Side-chain changes in a minibinder against a nicotinate-nucleotide adenylyltransferase

The starting design is a 94-residue minibinder that rests its second and fourth helices against a probable nicotinate-nucleotide adenylyltransferase from Desulfobulbaceae. All structures and binding effects here are computed, not measured.

Target: MRARIGLFGGTFDPVHYGHLRLAESALSECGLDRIVFIPAAMPPHKAASELTPFHHRVEMLRLALHDRTEFECSLVEAQLPVPTYTVETLRNFHRQYAPDTDFYFLTGLDAFLEIQTWKEYNRLLAMASFVVSEREREKLAPLKAQLAGELGYSTAGHMWKSNDDRLPIYFLTKAPLTVSSSTIRRKIRLGEPINDMVPEVVYRYIRANKLYQGKAGQ

Starting design: DDDDDDDDEEEKENAEKLLMEMQSIANKLYVLAVENNDEITDDELIEKFKELAEELEAVIKKLLKIKDYDEYYEEMKKEVMSEIREVLKRLLSR

Folding the sequences together gives this model.
């Protein structure tokens, strides 16, 4: 049987229940064997000061995944040339895994709507089946439909297909949690509670290391 | 010839690239530590650690030659150095 591996790239700054819900939905709805979380090391379009240090983001992620055997963390992007592009990360995964591995790349609809700005995006679409979590489904439906037309995909239910070498794109049906890392960072800066947004172990790590307390308004 | 702005912009871009390079090395040191349970005992791993340490030294020497940092780049340098020290403490705690 072919291995079915989910790849979940992100800054995870911090990781939160929204990320875990997306991973759980993809695991269930796409019948994946595992999800590999891939924290970004040095993503394009971000200055070094805009991200919490890599080791903190990795430690929080490991704490969040501790008791989930179906979830893994890969530090591969720290070993790749900077800035790190997703196409290079996927090339690395294709080299490391057996040829009979099917990759599923997890992303949110907002990011997916910008797919044409991603380096070598048509190649990305041939290297993995994208699995998209939809926030604001009704609001973004026109943009989603426009993108399908621009990319040349036919749509059927929760799946897009092409007639070329690009792989199917799947849209998750379970509603995502409305949690974002930026909201968490803002709430911490303002002294507001975040207990229901991250696992307890992640919350304790944030407090112990005084993360997200901010520069402005201190 | 030109306004000081051109020289300042080139030096800031150079400092930014060196800071990104230093951060990349810090990330690699962290991965080396974590993937080997904070122990570097294998000859091949020791050599890889030495290579990273030499790269870091070279980048730091270049950064020390850049004198007209604004406050932003000085703060960035402090943050990356603090991160490197944390990683090194992790390795030496064994």
């Amino acid at each position: 049987m072919r291995a079915r591996i989910g790849l979940f790239g992100g800054t995870f700054d911090p990781v939160h229940y929204g990320h875990l819900r997306l991973a759980e939905s993809a695991l269930s709805e796409c019948g994946l064997d595992r999800i590999v979380f891939i924290p970004a090391a040095m993503p394009p379009h971000k200055a070094a000061s805009e991200l919490t240090p890599f080791h903190h983001r990795v430690e929080m992620l490991r704490l969040a995944l501790h008791d989930r055997t179906e979830f893994e963390c890969s530090l591969v992007e720290a070993q790749l040339p900077v800035p790190t592009y997703t196409v290079e990360t996927l090339r690395n995964f294709h080299r490391q895994y057996a040829p009979d591995t099917d990759f599923y790349f997890l992303t949110g609809l907002d990011a997916f709507l910008e797919i044409q700005t991603w380096k070598e995006y048509n190649r990305l679409l041939a290297m993995a089946s994208f699995v998209v979590s939809e926030r604001e489904r009704e609001k973004l439906a026109p943009l989603k439909a426009q993108l399908a037309g621009e990319l040349g995909y036919s749509t059927a239910g929760h799946m897009w297909k092409s007639n070329d070498d690009r792989l199917p794109i799947y849209f998750l049906t379970k509603a995502p949690l409305t949690v974002s890392s930026s909201t968490i960072r803002r709430k911490i800066r303002l002294g507001e509670p975040i207990n229901d947004m991250v696992p307890e172990v992640v919350y304790r790590y944030i407090r112990a290391n005084k993360l997200y307390q901010g520069k402005a308004g201190q | 010839d030109d306004d000081d702005d051109d020289d300042d912009e080139e030096e800031k871009e150079n400092a930014e690239k060196l800071l990104m390079e230093m951060q990349s090395i810090a990330n690699k040191l962290y991965v080396l530590a974590v993937e080997n349970n904070d122990e570097i005992t294998d000859d091949e791993l020791i050599e890889k650690f030495k290579e990273l340490a030499e790269e870091l030294e070279a980048v730091i020497k270049k950064l020390l030659k850049i004198k007209d940092y604004d406050e932003y780049y000085e703060e960035m340098k402090k943050e990356v150095m603090s991160e490197i020290r944390e990683v090194l403490k992790r390795l030496l705690s064994r």

On helix 2, Met20 and Gln23 meet target Met42, Asn27 meets target Phe54, and Val31 meets target Leu75. Tyr30 lies across target Phe54, His55 and Val58 and hydrogen-bonds to target Glu59. On helix 4, Tyr72 and Met76 touch target Ser49, Glu83 rests on target Pro53 and His55, and Arg90 forms a salt bridge with target Glu59.

Residues are the binder's unless assigned to the target. Each mutant is built from, and compared with, the best design so far, called the incumbent.

1. The mutant carrying methionine in place of Lys28 and tyrosine in place of Glu35 shows a large loss of predicted affinity. Lys28 on helix 2 only grazes target Ala78 and Gln79, and Glu35, in a loop, grazes target Leu75. The mutant cannot be placed reliably, which such marginal contacts do not explain. Neither change is kept.

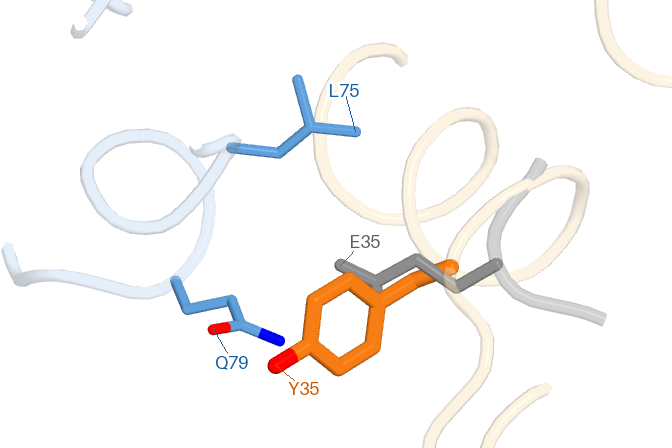
Tyrosine in place of Glu35 near target Leu75 and Gln79, with the old side chain gray, the new orange and target residues blue. In every panel, a dashed line is a polar contact in that particular model; the description keeps to bonds found in a majority of the models.

2. With tryptophan in place of Met76 and glutamine in place of Glu79, the modelled association seems to improve. The broad indole reaches target Ala48 as well as Ser49, and binder Gln79 settles against target Pro53, where glutamate had no lasting contact. Lys28 also engages target Gln79. Either change may help by burying more surface, and this mutant becomes the incumbent.

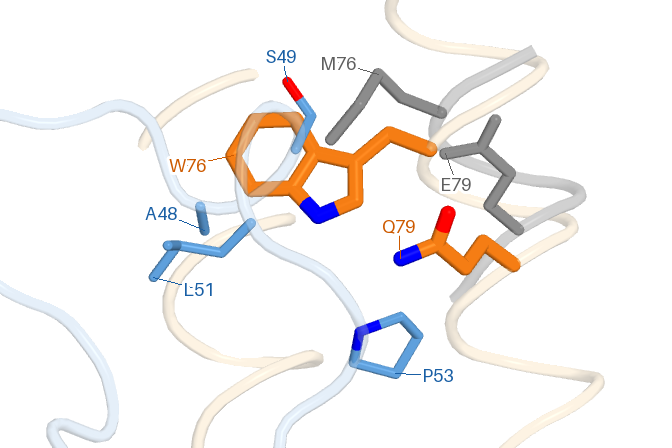
Tryptophan in place of Met76 and glutamine in place of Glu79, with target Ala48, Ser49, Leu51 and Pro53.

3. For threonine in place of Val31 and methionine in place of Arg90, the prediction is weaker binding. Threonine still meets target Leu75, but its hydroxyl probably suits that nonpolar neighbor poorly. The salt bridge to target Glu59 also disappears, and binder Gln79 leaves target Pro53, so the cause is uncertain. The incumbent stays.

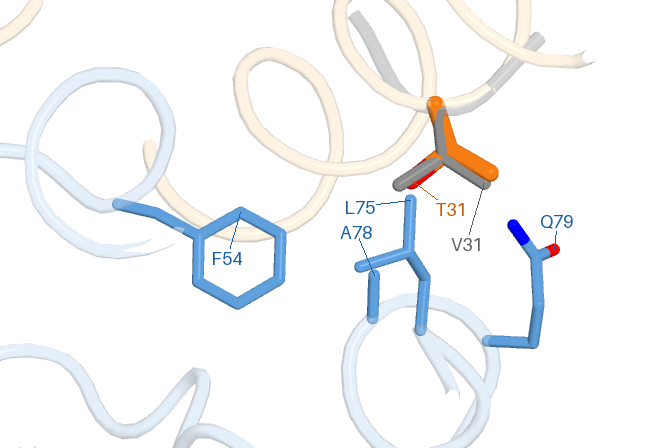
Threonine in place of Val31, with target Phe54, Leu75, Ala78 and Gln79.

4. Predicted affinity for the mutant with asparagine in place of Tyr72 and arginine in place of Glu83 falls sharply. The shorter asparagine loses tyrosine's hydrogen bond to target Ser49, and arginine, which reverses the charge, holds neither target Pro53 nor His55. The binder shifts, and new contacts, including a salt bridge from Glu71 to target Lys215, apparently fail to compensate. Both changes are dropped.

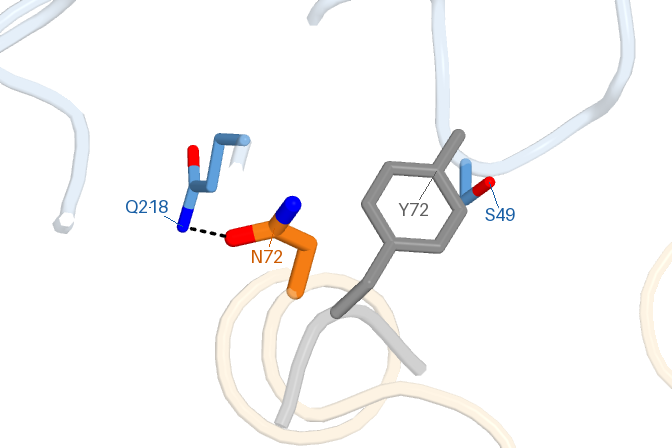
Asparagine in place of Tyr72, with target Ser49 and Gln218.

5. Compared with the incumbent, the binder carrying alanine in place of Ser24 and histidine in place of Tyr30 shows much lower computed affinity. Ser24 only brushes target Met42 and Val82, whereas Tyr30 is central. No dependable binding mode emerges, perhaps because the smaller histidine cannot both cover the nonpolar patch and reach target Glu59. The incumbent stands.

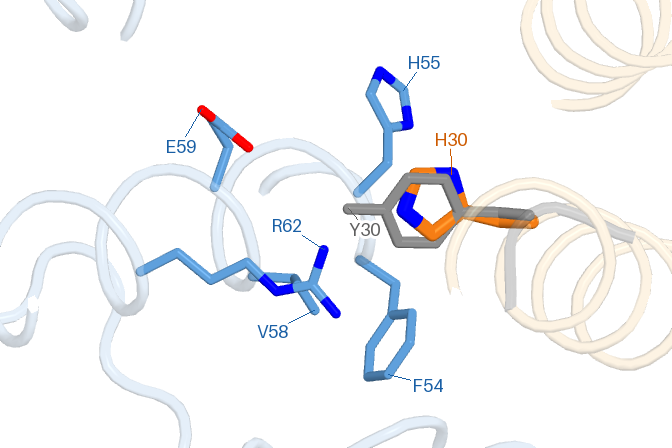
Histidine in place of Tyr30, with target Phe54, His55, Val58 and Glu59.

6. With asparagine in place of Val31 and leucine in place of Trp76, the modelled association seems to deteriorate badly. The binder's position becomes uncertain. A polar amide beside target Leu75 could be responsible, as could reduced coverage of target Ala48 and Ser49. Neither change goes forward.

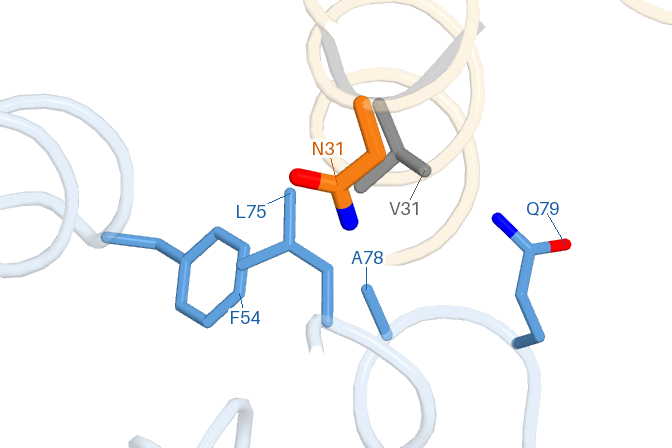
Asparagine in place of Val31, with target Phe54, Leu75, Ala78 and Gln79.

7. For glutamine in place of Glu35 and serine in place of Glu83, predicted binding is down. Residue 35 trades a faint contact with target Leu75 for one with target Gln79, which also gains Val31 and loses Lys28. The short serine gives up target Pro53 and His55, and binder Gln79 leaves that proline too. Uncovering this patch may be the cost, and the incumbent remains.

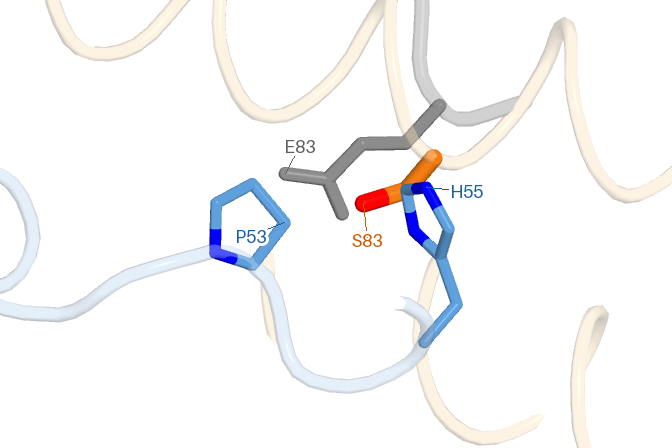
Serine in place of Glu83, with target Pro53 and His55.

8. With alanine in place of both Ser24 and Glu83, lysine in place of Val31 and tryptophan in place of Arg90, predicted affinity drops steeply. No reliable complex results. A charge facing target Leu75 is a plausible culprit, but the side chains that met target Pro53, His55 and Glu59 are replaced too. All four changes are discarded.

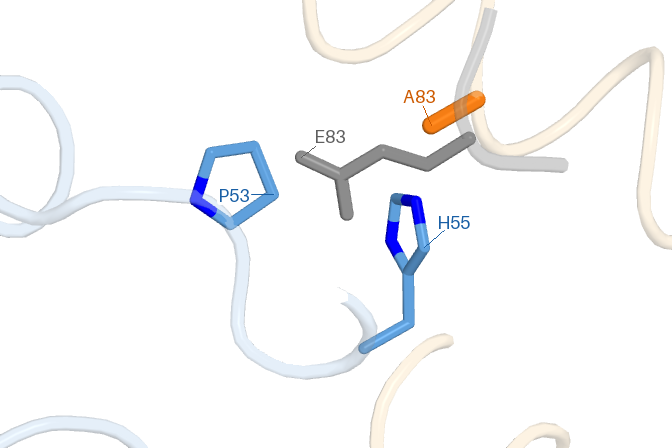
Alanine in place of Glu83, with target Pro53 and His55.

9. The mutant carrying valine in place of Met20, lysine in place of Tyr72, serine in place of Glu83 and methionine in place of Arg90 shows a gain in predicted affinity. Val20 keeps target Met42 and Ser83 keeps target Pro53. Lys72 releases target Ser49, Lys28 leaves target Gln79, and the salt bridge to target Glu59 goes. In exchange, Glu86 hydrogen-bonds to target His55 and His56, and Val87 leans on target His55. Ser83 and Met90 each appeared in a losing mutant, so the benefit may depend on the combination. This is the new incumbent.

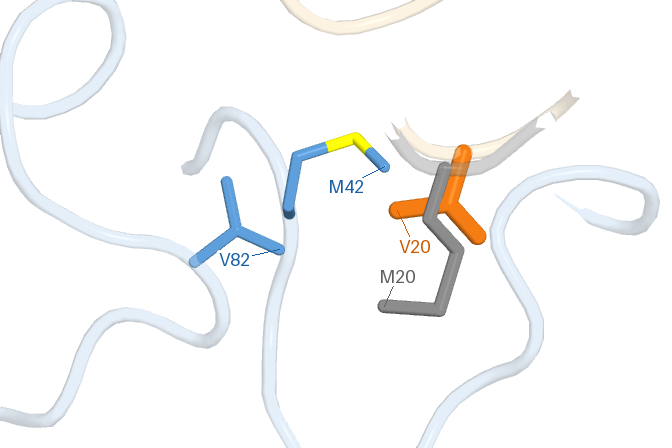
Valine in place of Met20, with target Met42 and Val82.

10. With phenylalanine in place of Trp76 and lysine in place of Ser83, the computed association seems to worsen greatly. The binder finds no convincing placement. Phenylalanine offers target Ala48 and Ser49 less surface, while lysine, like the arginine of mutant 4, may be too long or too positive beside target Pro53 and His55. Neither is retained.

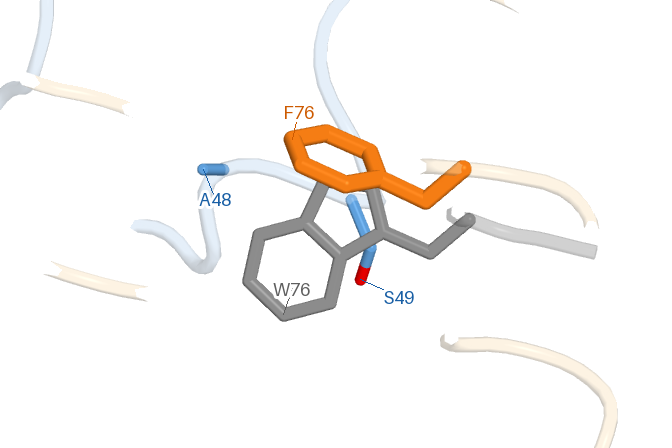
Phenylalanine in place of Trp76, with target Ala48 and Ser49.

11. For glutamate in place of Tyr30 and phenylalanine in place of binder Gln79, the prediction is far weaker binding. The complex is uncertain, but glutamate would remove the ring from target Phe54 and bring a like charge toward target Glu59. Phenylalanine cannot make the hydrogen bond that the incumbent's Gln79 gives the backbone of target Leu51. The incumbent stays.

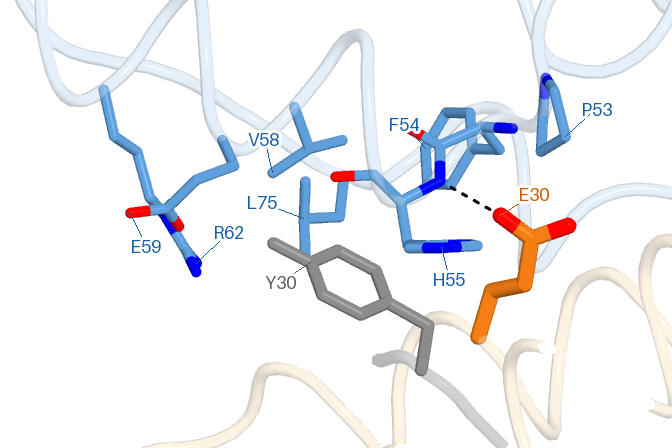
Glutamate in place of Tyr30, with target Phe54, His55, Val58 and Glu59.

12. Predicted affinity for the mutant with tryptophan in place of Gln23 and aspartate in place of Tyr30 plunges. No trustworthy arrangement emerges. Aspartate probably shares glutamate's drawbacks near target Glu59, with even less reach, although tryptophan could also crowd target Met42. Both are set aside.

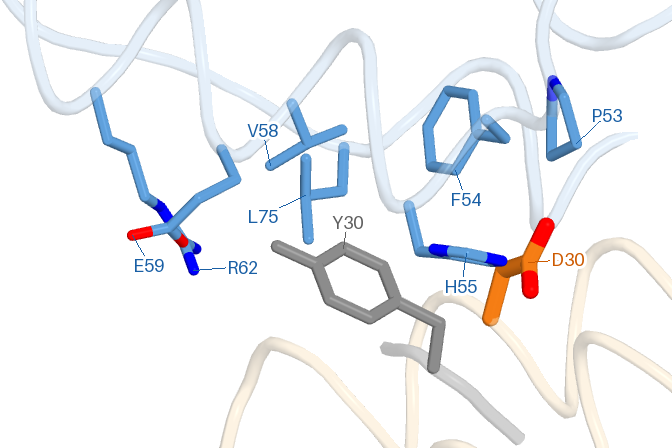
Aspartate in place of Tyr30, with target Phe54, His55, Val58 and Glu59.

13. Relative to the incumbent, the binder carrying phenylalanine in place of Gln23 and glutamine in place of Val31 shows a large loss of modelled affinity. Its placement is unresolved. Another polar group facing target Leu75 may be to blame, or another bulky ring beside target Met42. Neither change survives.

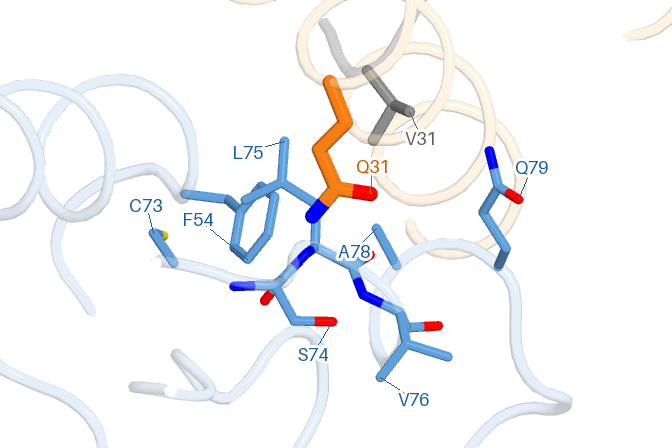
Glutamine in place of Val31, with target Phe54, Leu75, Ala78 and Gln79.

14. With methionine in place of Glu86 and tryptophan in place of Met90, the predicted association seems to weaken. Met86 merely skims target His55, and the hydrogen bonds to target His55 and His56 vanish. Residue 90 hardly reaches target Glu59 either way, so the lost carboxylate is the likelier cause. The incumbent holds.

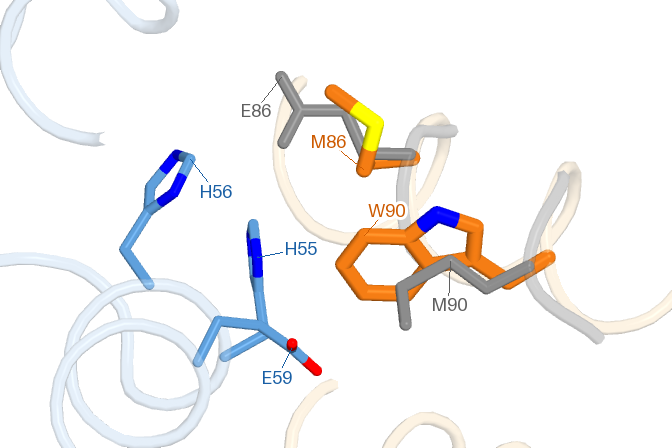
Methionine in place of Glu86 and tryptophan in place of Met90, with target His55, His56 and Glu59.

15. For phenylalanine in place of Ser24 and isoleucine in place of Val31, computed binding is down. Where serine only grazed target Val82, phenylalanine presses on it and on target Leu80. Isoleucine keeps target Leu75 and adds target Ala78 and Gln79, while Ser83 gains a hydrogen bond to target His55. These extra contacts do not explain the decline, and both changes are dropped.

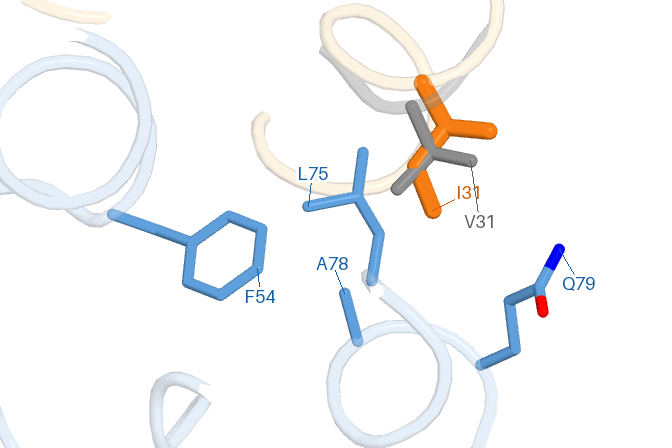
Isoleucine in place of Val31, with target Phe54, Leu75, Ala78 and Gln79.

16. Predicted affinity for the mutant with histidine in place of Ser24 and tyrosine in place of Trp76 goes up. Histidine lies against target Ala78 and Val82, perhaps filling space that serine left open, while tyrosine preserves the contacts with target Ala48 and Ser49. Their contributions cannot be separated, and both are kept.

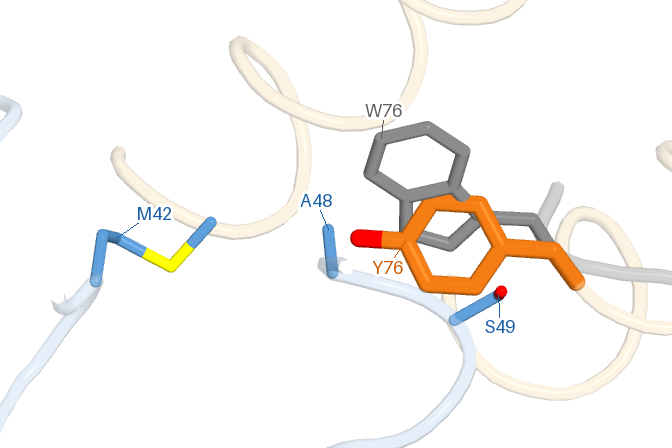
Tyrosine in place of Trp76, with target Met42, Ala48 and Ser49.

Mutant 16 is the best design overall, with a confidently modelled interface and far better predicted binding than the start. It differs from the start by Val20, His24, Lys72, Tyr76, Gln79, Ser83 and Met90.

Final design: DDDDDDDDEEEKENAEKLLVEMQHIANKLYVLAVENNDEITDDELIEKFKELAEELEAVIKKLLKIKDYDEKYEEYKKQVMSSIREVLKMLLSR

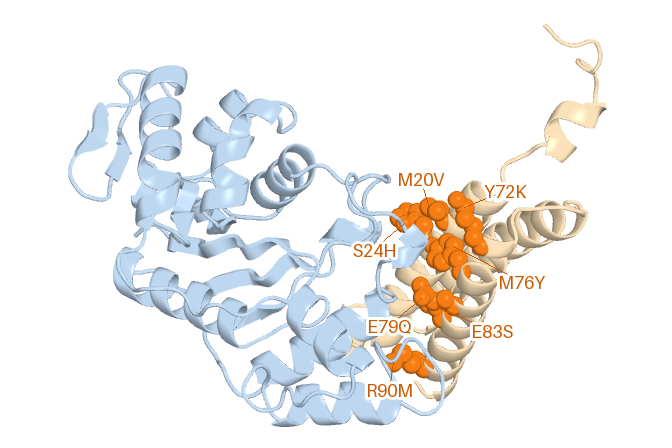
The final complex, with the target pale blue, the binder pale orange and side chains that differ from the start as orange spheres.

On helix 2, the predictions favor tyrosine at 30, covering target Phe54, His55 and Val58 while hydrogen-bonding to target Glu59, and a compact nonpolar valine at 31 against target Leu75. Around these, Val20 and Gln23 meet target Met42, Asn27 meets target Phe54, Val34 meets target Arg62, and the modest ring of His24 reaches target Ala78 and Val82.

On helix 4, they favor tyrosine or tryptophan at 76 over target Ala48 and Ser49, an amide at 79 for the backbone of target Leu51, and a carboxylate at 86 for target His55 and His56, supported by Val87. In this setting, serine suffices at 83, and the original contacts at 72 and 90 are dispensable.

They disfavor replacing Tyr30 or Glu86, polar or charged residues at 31, positive residues at 83 and large rings at 23. Each of these preferences is an inference, because every mutant combines several changes.